Student: Which surface of the bacterial enzyme 6-carboxy-5,6,7,8-tetrahydropterin synthase does this 64-residue minibinder cover?

The target is: MPGIYDICVQDHFAAAHSLRGYDGNCSNLHGHNWVIEAHIRCTKLNQLGMGIDFRDVKGVVKDVLSKLDHTNLNEVAEFGSINPTAENLAKFLYSELSRRLNTEFIKVQKIMVFESPGCGSSYQEI

The starting binder is: NLSRKERREIRKFIEHLRVMIGKDREEKARLEAEGSPDALAEAAETQKKIENMKRMIRQLEEQL

This is the structural model for those sequences.
Amino acid sequence: MPGIYDICVQDHFAAAHSLRGYDGNCSNLHGHNWVIEAHIRCTKLNQLGMGIDFRDVKGVVKDVLSKLDHTNLNEVAEFGSINPTAENLAKFLYSELSRRLNTEFIKVQKIMVFESPGCGSSYQEI
Amino acid sequence: NLSRKERREIRKFIEHLRVMIGKDREEKARLEAEGSPDALAEAAETQKKIENMKRMIRQLEEQL
């Protein structure tokens, strides 16, 4: 029976955001320590028994997050016309990490984005 | 109109940014003292991060 291995890499960044067009607390500019989880599926192990080297995954994640870290997300080009919600961040990160990490045997499965402990959103594609 | 909790969280995030600015200033100074072309390029990137954080602090403070 074929097996599937899933791994998780977690990282964080600090950024401010606001939700334009929404009447409520989130309409004001405010900051979060955002936590992300990248869930990556591997269908094959290398000779050392690893699906992918965590150092490589962490490096790619850190590089992508460096473009968001210590910014006002509403000023980031990808969020000029859409609100930088946890949901839209998760979709953005899913796309960027998939482009950089996916191979024949490696697939980004899901990205979780937490704006605070206990409050997160995820994005995945079927 | 911000609540007391919201103002407290904004001030807390501003303080976080001020601490990070301090650390980045120290790193920039170290890179400038090293002086190699790669170090000077990294110092310029660090300065850009400092300016971004300063701008963000001003934006946050305008709400208080």
């Amino acid at each position: 029976m074929p097996g599937i291995y899933d791994i998780c890499v977690q990282d964080h960044f600090a950024a401010a955001h606001s939700l334009r067009g929404y009447d409520g607390n989130c309409s004001n500019l405010h900051g979060h320590n955002w936590v992300i989880e990248a869930h990556i599926r591997c269908t094959k192990l290398n000779q050392l028994g690893m699906g992918i080297d965590f150092r490589d995954v962490k490096g790619v994640v850190k590089d992508v997050l460096s473009k968001l870290d210590h910014t006002n997300l509403n000023e980031v080009a990808e969020f000029g016309s859409i609100n930088p919600t946890a949901e839209n961040l998760a979709k953005f990160l899913y796309s960027e990490l998939s482009r950089r990490l996916n191979t024949e045997f490696i697939k980004v499965q899901k990205i979780m984005v937490f704006e605070s402990p206990g409050c997160g959103s995820s994005y995945q594609e079927i | 109109n911000l609540s007391r909790k919201e103002r407290r969280e904004i001030r807390k995030f501003i303080e976080h940014l001020r601490v990070m600015i301090g650390k980045d200033r120290e790193e920039k100074a170290r890179l400038e003292a090293e002086g190699s072309p790669d170090a000077l390029a990294e110092a310029a990137e660090t300065q850009k991060k400092i300016e971004n954080m300063k701008r963000m602090i001003r934006q946050l403070e305008e709400q208080l």

Tutor: Its two helices cover the target's strand residues A14 to A16 and H30 to H32, loop residues N28, L29 and H70 to N72, and E75 on a helix. All the structures and binding outcomes here are computed, and none comes from an experiment.

Student: What does M56H, in the binder's second helix, do?

Tutor: Predicted affinity decreases sharply. M56 rests against the target's A16, H70 and T71, whereas the histidine candidate cannot be placed reliably. A rigid, polar ring probably fits poorly where a flexible, nonpolar chain sat.

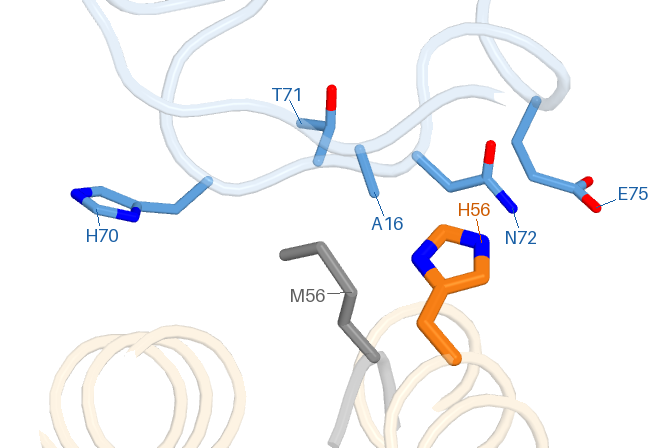
M56H near target A16, H70, T71, N72 and E75, with the old side chain gray, the new one orange and target residues blue. Throughout, dashed lines are the polar contacts of just the one model drawn; the text follows the consensus of the predictions, so the two can differ.

Student: And Q59I, a turn further along?

Tutor: Predicted binding is reduced. Q59 touches target L29 and hydrogen-bonds to N72 and E75. Isoleucine's side chain cannot make those bonds, which may be why the binder's position becomes uncertain.

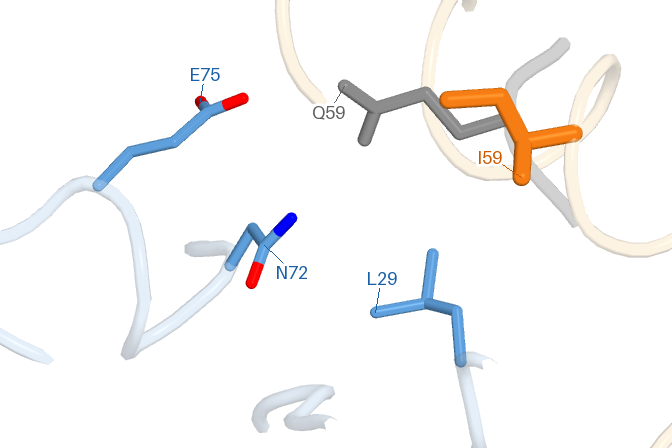
Q59I beside target L29, N72 and E75.

Student: What about I10T+N52T, one mutation in each helix?

Tutor: Predicted binding is essentially unchanged. I10 only grazes target L29 and H30, while T10 sits against H30 and hydrogen-bonds to the G31 backbone. Position 52 loses its faint touch on target H70. Elsewhere, binder L2, E6 and E9 gain contacts, but Q59 and Q63 lose hydrogen bonds. The changes may cancel, and the start remains the best design so far.

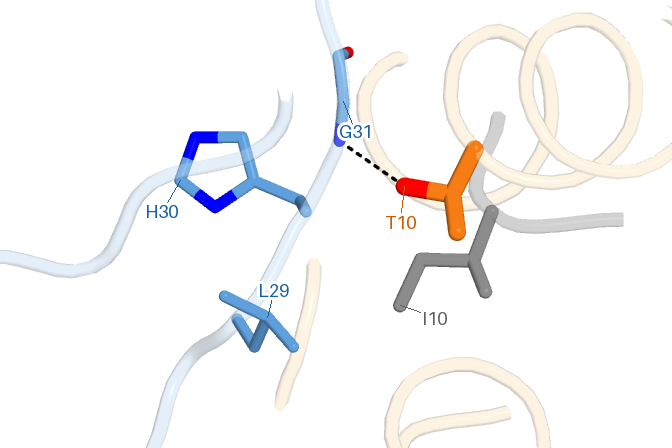
I10T with target L29, H30 and G31.

Student: How does R55K, in the second helix, fare?

Tutor: Predicted affinity stays about level. Either positive side chain forms a salt bridge with target E75, so the charge seems to matter more than its carrier. R55 stays.

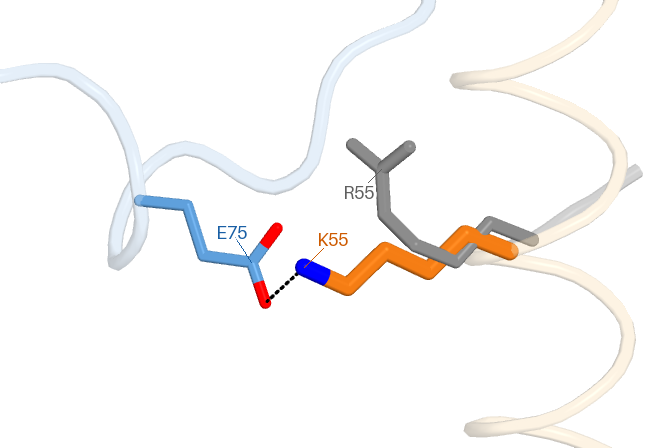
R55K facing target E75.

Student: And F13V, in the first helix?

Tutor: It is expected to reduce affinity greatly. The F13 ring lies over target A14, A15 and G31, small residues that leave the strand surface accessible. Valine is probably too short to cover them, and no dependable binding arrangement emerges.

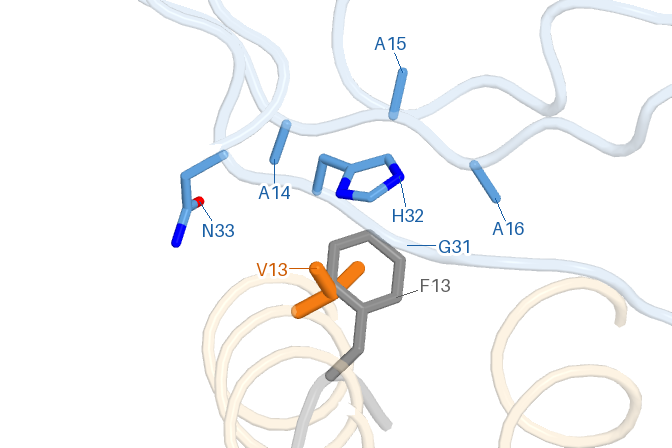
F13V over target A14 to A16 and G31 to N33.

Student: What happens with M56L?

Tutor: Predicted affinity increases. Leucine keeps methionine's contacts with target A16 and T71 and exchanges H70 for N72, while binder L17 now meets H70. A compact, less flexible nonpolar chain may suit this space better. M56L is carried forward.

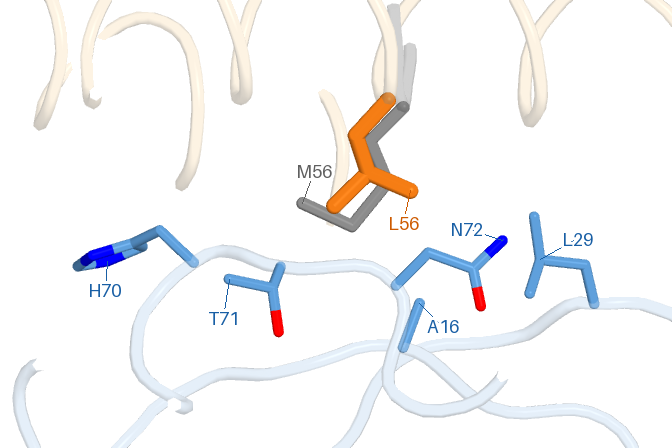
M56L among target A16, L29, H70, T71 and N72.

Student: On that background, what does F13W+H16K do in the first helix?

Tutor: This candidate is inferior by the score. Tryptophan still covers target A14, A15 and G31, but trades A16 for H32. Binder H16 hydrogen-bonds to target H70, whereas K16 merely brushes N33. Either mutation could be responsible, and neither is kept.

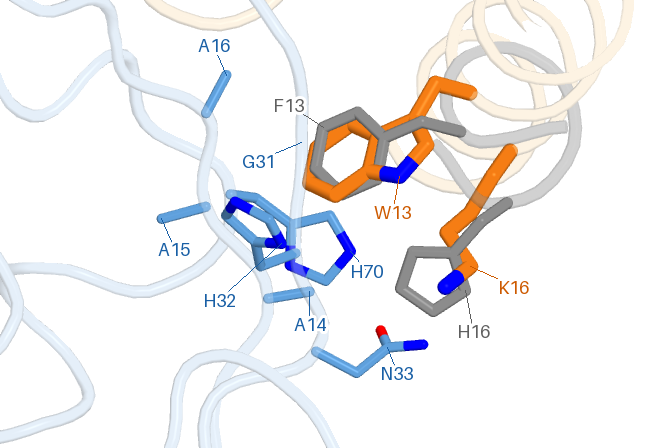
F13W+H16K with target A14 to A16, G31 to N33 and H70.

Student: What about L60M, in the second helix?

Tutor: Predicted binding is improved. Leucine reaches only L29 on the target, while methionine also reaches A16 and H30. Its longer, unbranched chain plausibly fills the space between loop and strands. L60M joins M56L in the best design so far.

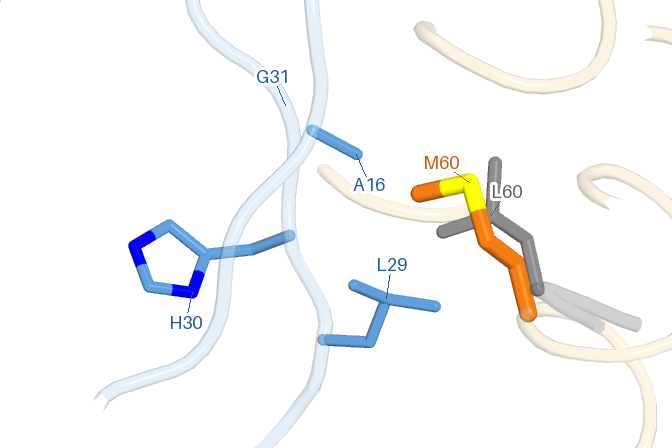
L60M near target A16, L29, H30 and G31.

Student: And M20Q+N52T?

Tutor: Predicted affinity is higher. In the first helix, Q20 lies against target H70 as methionine did. In the second, T52 meets target T71, where N52 had no lasting contact. Threonine's methyl group may help, but the credit cannot be divided between the mutations. Both are carried forward.

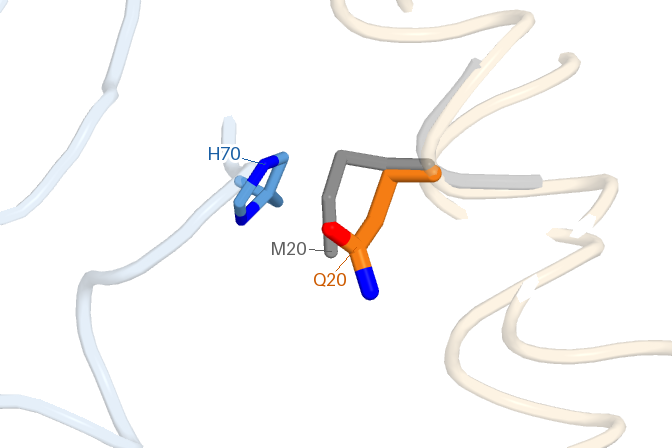
M20Q beside target H70.

Student: What does Q63N do, near the binder's C-terminus?

Tutor: Predicted affinity is far lower. Q63 leans on target L29 and hydrogen-bonds to its backbone, while N63 only skims N28 and L29. Asparagine offers the same amide on a chain one carbon shorter, so reach appears to be the problem.

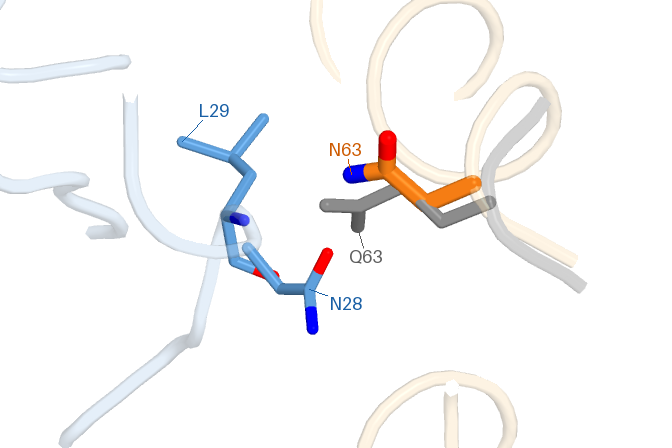
Q63N next to target N28 and L29.

Student: How about Q20T?

Tutor: There is little change in predicted binding. Threonine contacts target H70 as glutamine does, which suggests some freedom in side-chain length here. Q20 stays.

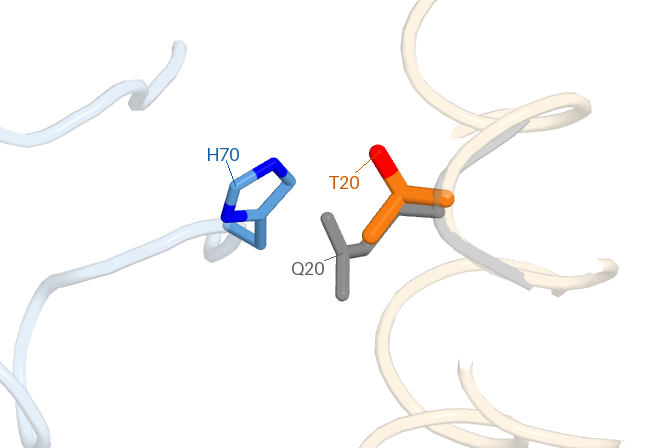
Q20T alongside target H70.

Student: And F13A?

Tutor: Predicted binding is severely reduced, and the binder has no convincing placement. A methyl group presumably cannot replace the ring across target A14, A15 and G31, which agrees with the valine result.

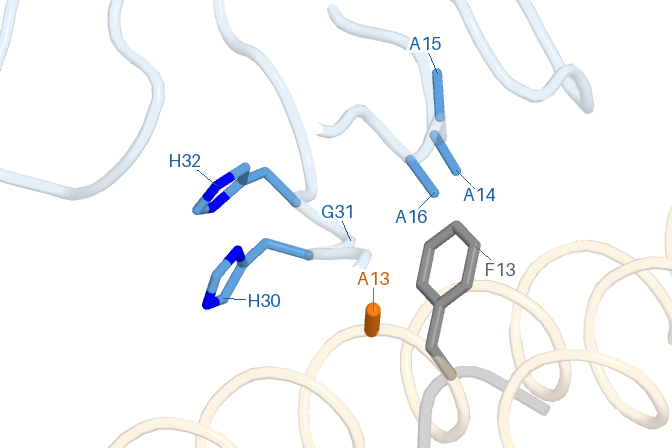
F13A over target A14 to A16 and H30 to H32.

Student: What comes of Q59K?

Tutor: Predicted affinity is about the same. Glutamine's hydrogen bonds to target N72 and E75 give way to a salt bridge with E75 and contact with L29. Taken with Q59I, this suggests that the position needs a polar partner for E75. Q59 is retained.

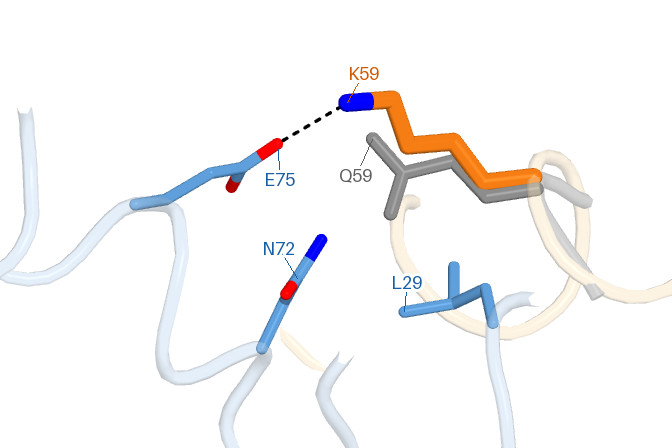
Q59K with target L29, N72 and E75.

Student: And L56F?

Tutor: Predicted affinity decreases steeply. L56 nestles against target A16, T71 and N72, but phenylalanine leaves the complex poorly defined. Since histidine also fares badly, this space probably cannot accommodate a ring, even a nonpolar one.

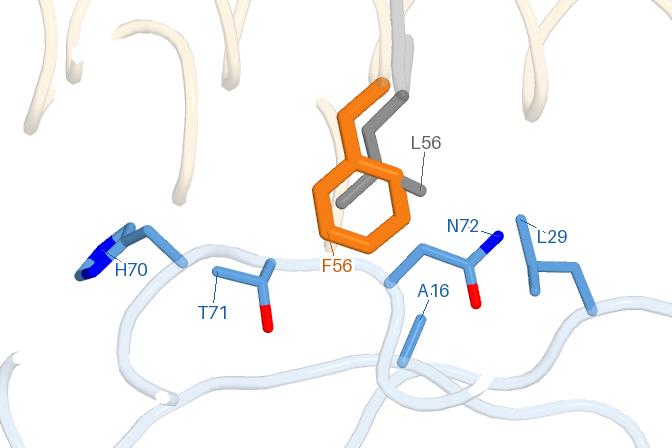
L56F among target A16, L29, H70, T71 and N72.

Student: What does F13W do by itself?

Tutor: It is far inferior by the score to the best design so far. Tryptophan keeps target A14, A15 and G31 and adds H32, while binder H16 and L56 gain packing against target H70 and L29, respectively. However, binder M60 loses target A16 and L29. The larger ring may shift the binder enough to unseat that methionine, so F13 stays.

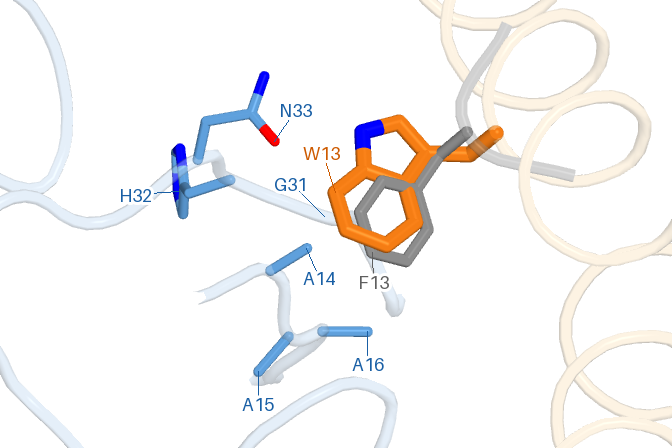
F13W above target A14 to A16 and G31 to N33.

Student: And L2R+M60L?

Tutor: The pair is expected to reduce affinity. In the binder's N-terminal loop, R2 touches target N28 as leucine did. L60 keeps target L29 but gives up A16 and H30. The earlier L60M result points to that loss as the likely cause, though L2R is not tested alone. Neither is kept.

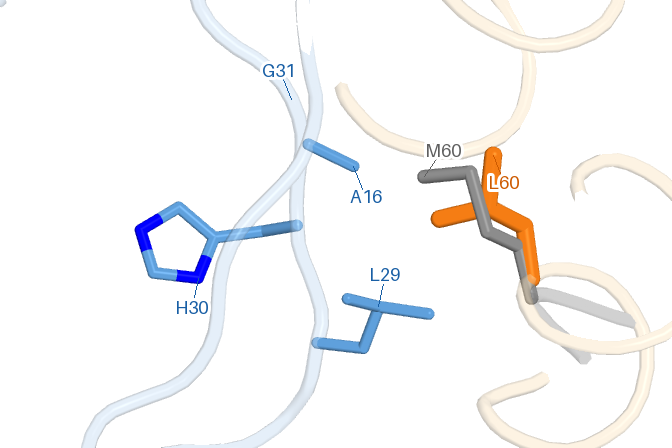
M60L near target A16, L29, H30 and G31.

Student: Which design is best overall?

Tutor: The one carrying M20Q+N52T+M56L+L60M, which has a confidently modelled interface and much higher predicted affinity than the start.

Its sequence is: NLSRKERREIRKFIEHLRVQIGKDREEKARLEAEGSPDALAEAAETQKKIETMKRLIRQMEEQL

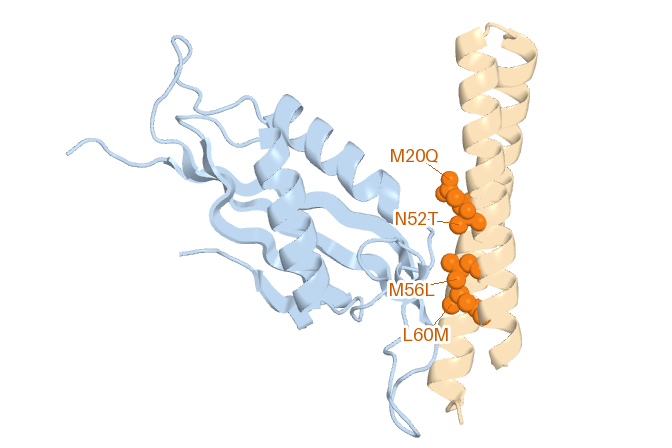
The final complex, with the target pale blue, the binder pale orange and side chains that differ from the start as orange spheres.

Student: So what does this target want from a binder?

Tutor: The predictions favor a closely sized nonpolar center. Phenylalanine at binder position 13 covers target A14, A15 and G31, leucine at 56 fits against A16, T71 and N72, and methionine at 60 spans A16, L29 and H30.

Around that center, they favor long polar side chains: glutamine at 63 for the target's L29 backbone, glutamine or lysine at 59 for E75, and arginine or lysine at 55 for the same carboxylate. Glutamine or threonine at 20, against target H70, does well in combination with threonine at 52, against T71.

They argue against shrinking or enlarging the side chain at 13, putting a ring at 56, using isoleucine at 59, or shortening the reach of 60 or 63.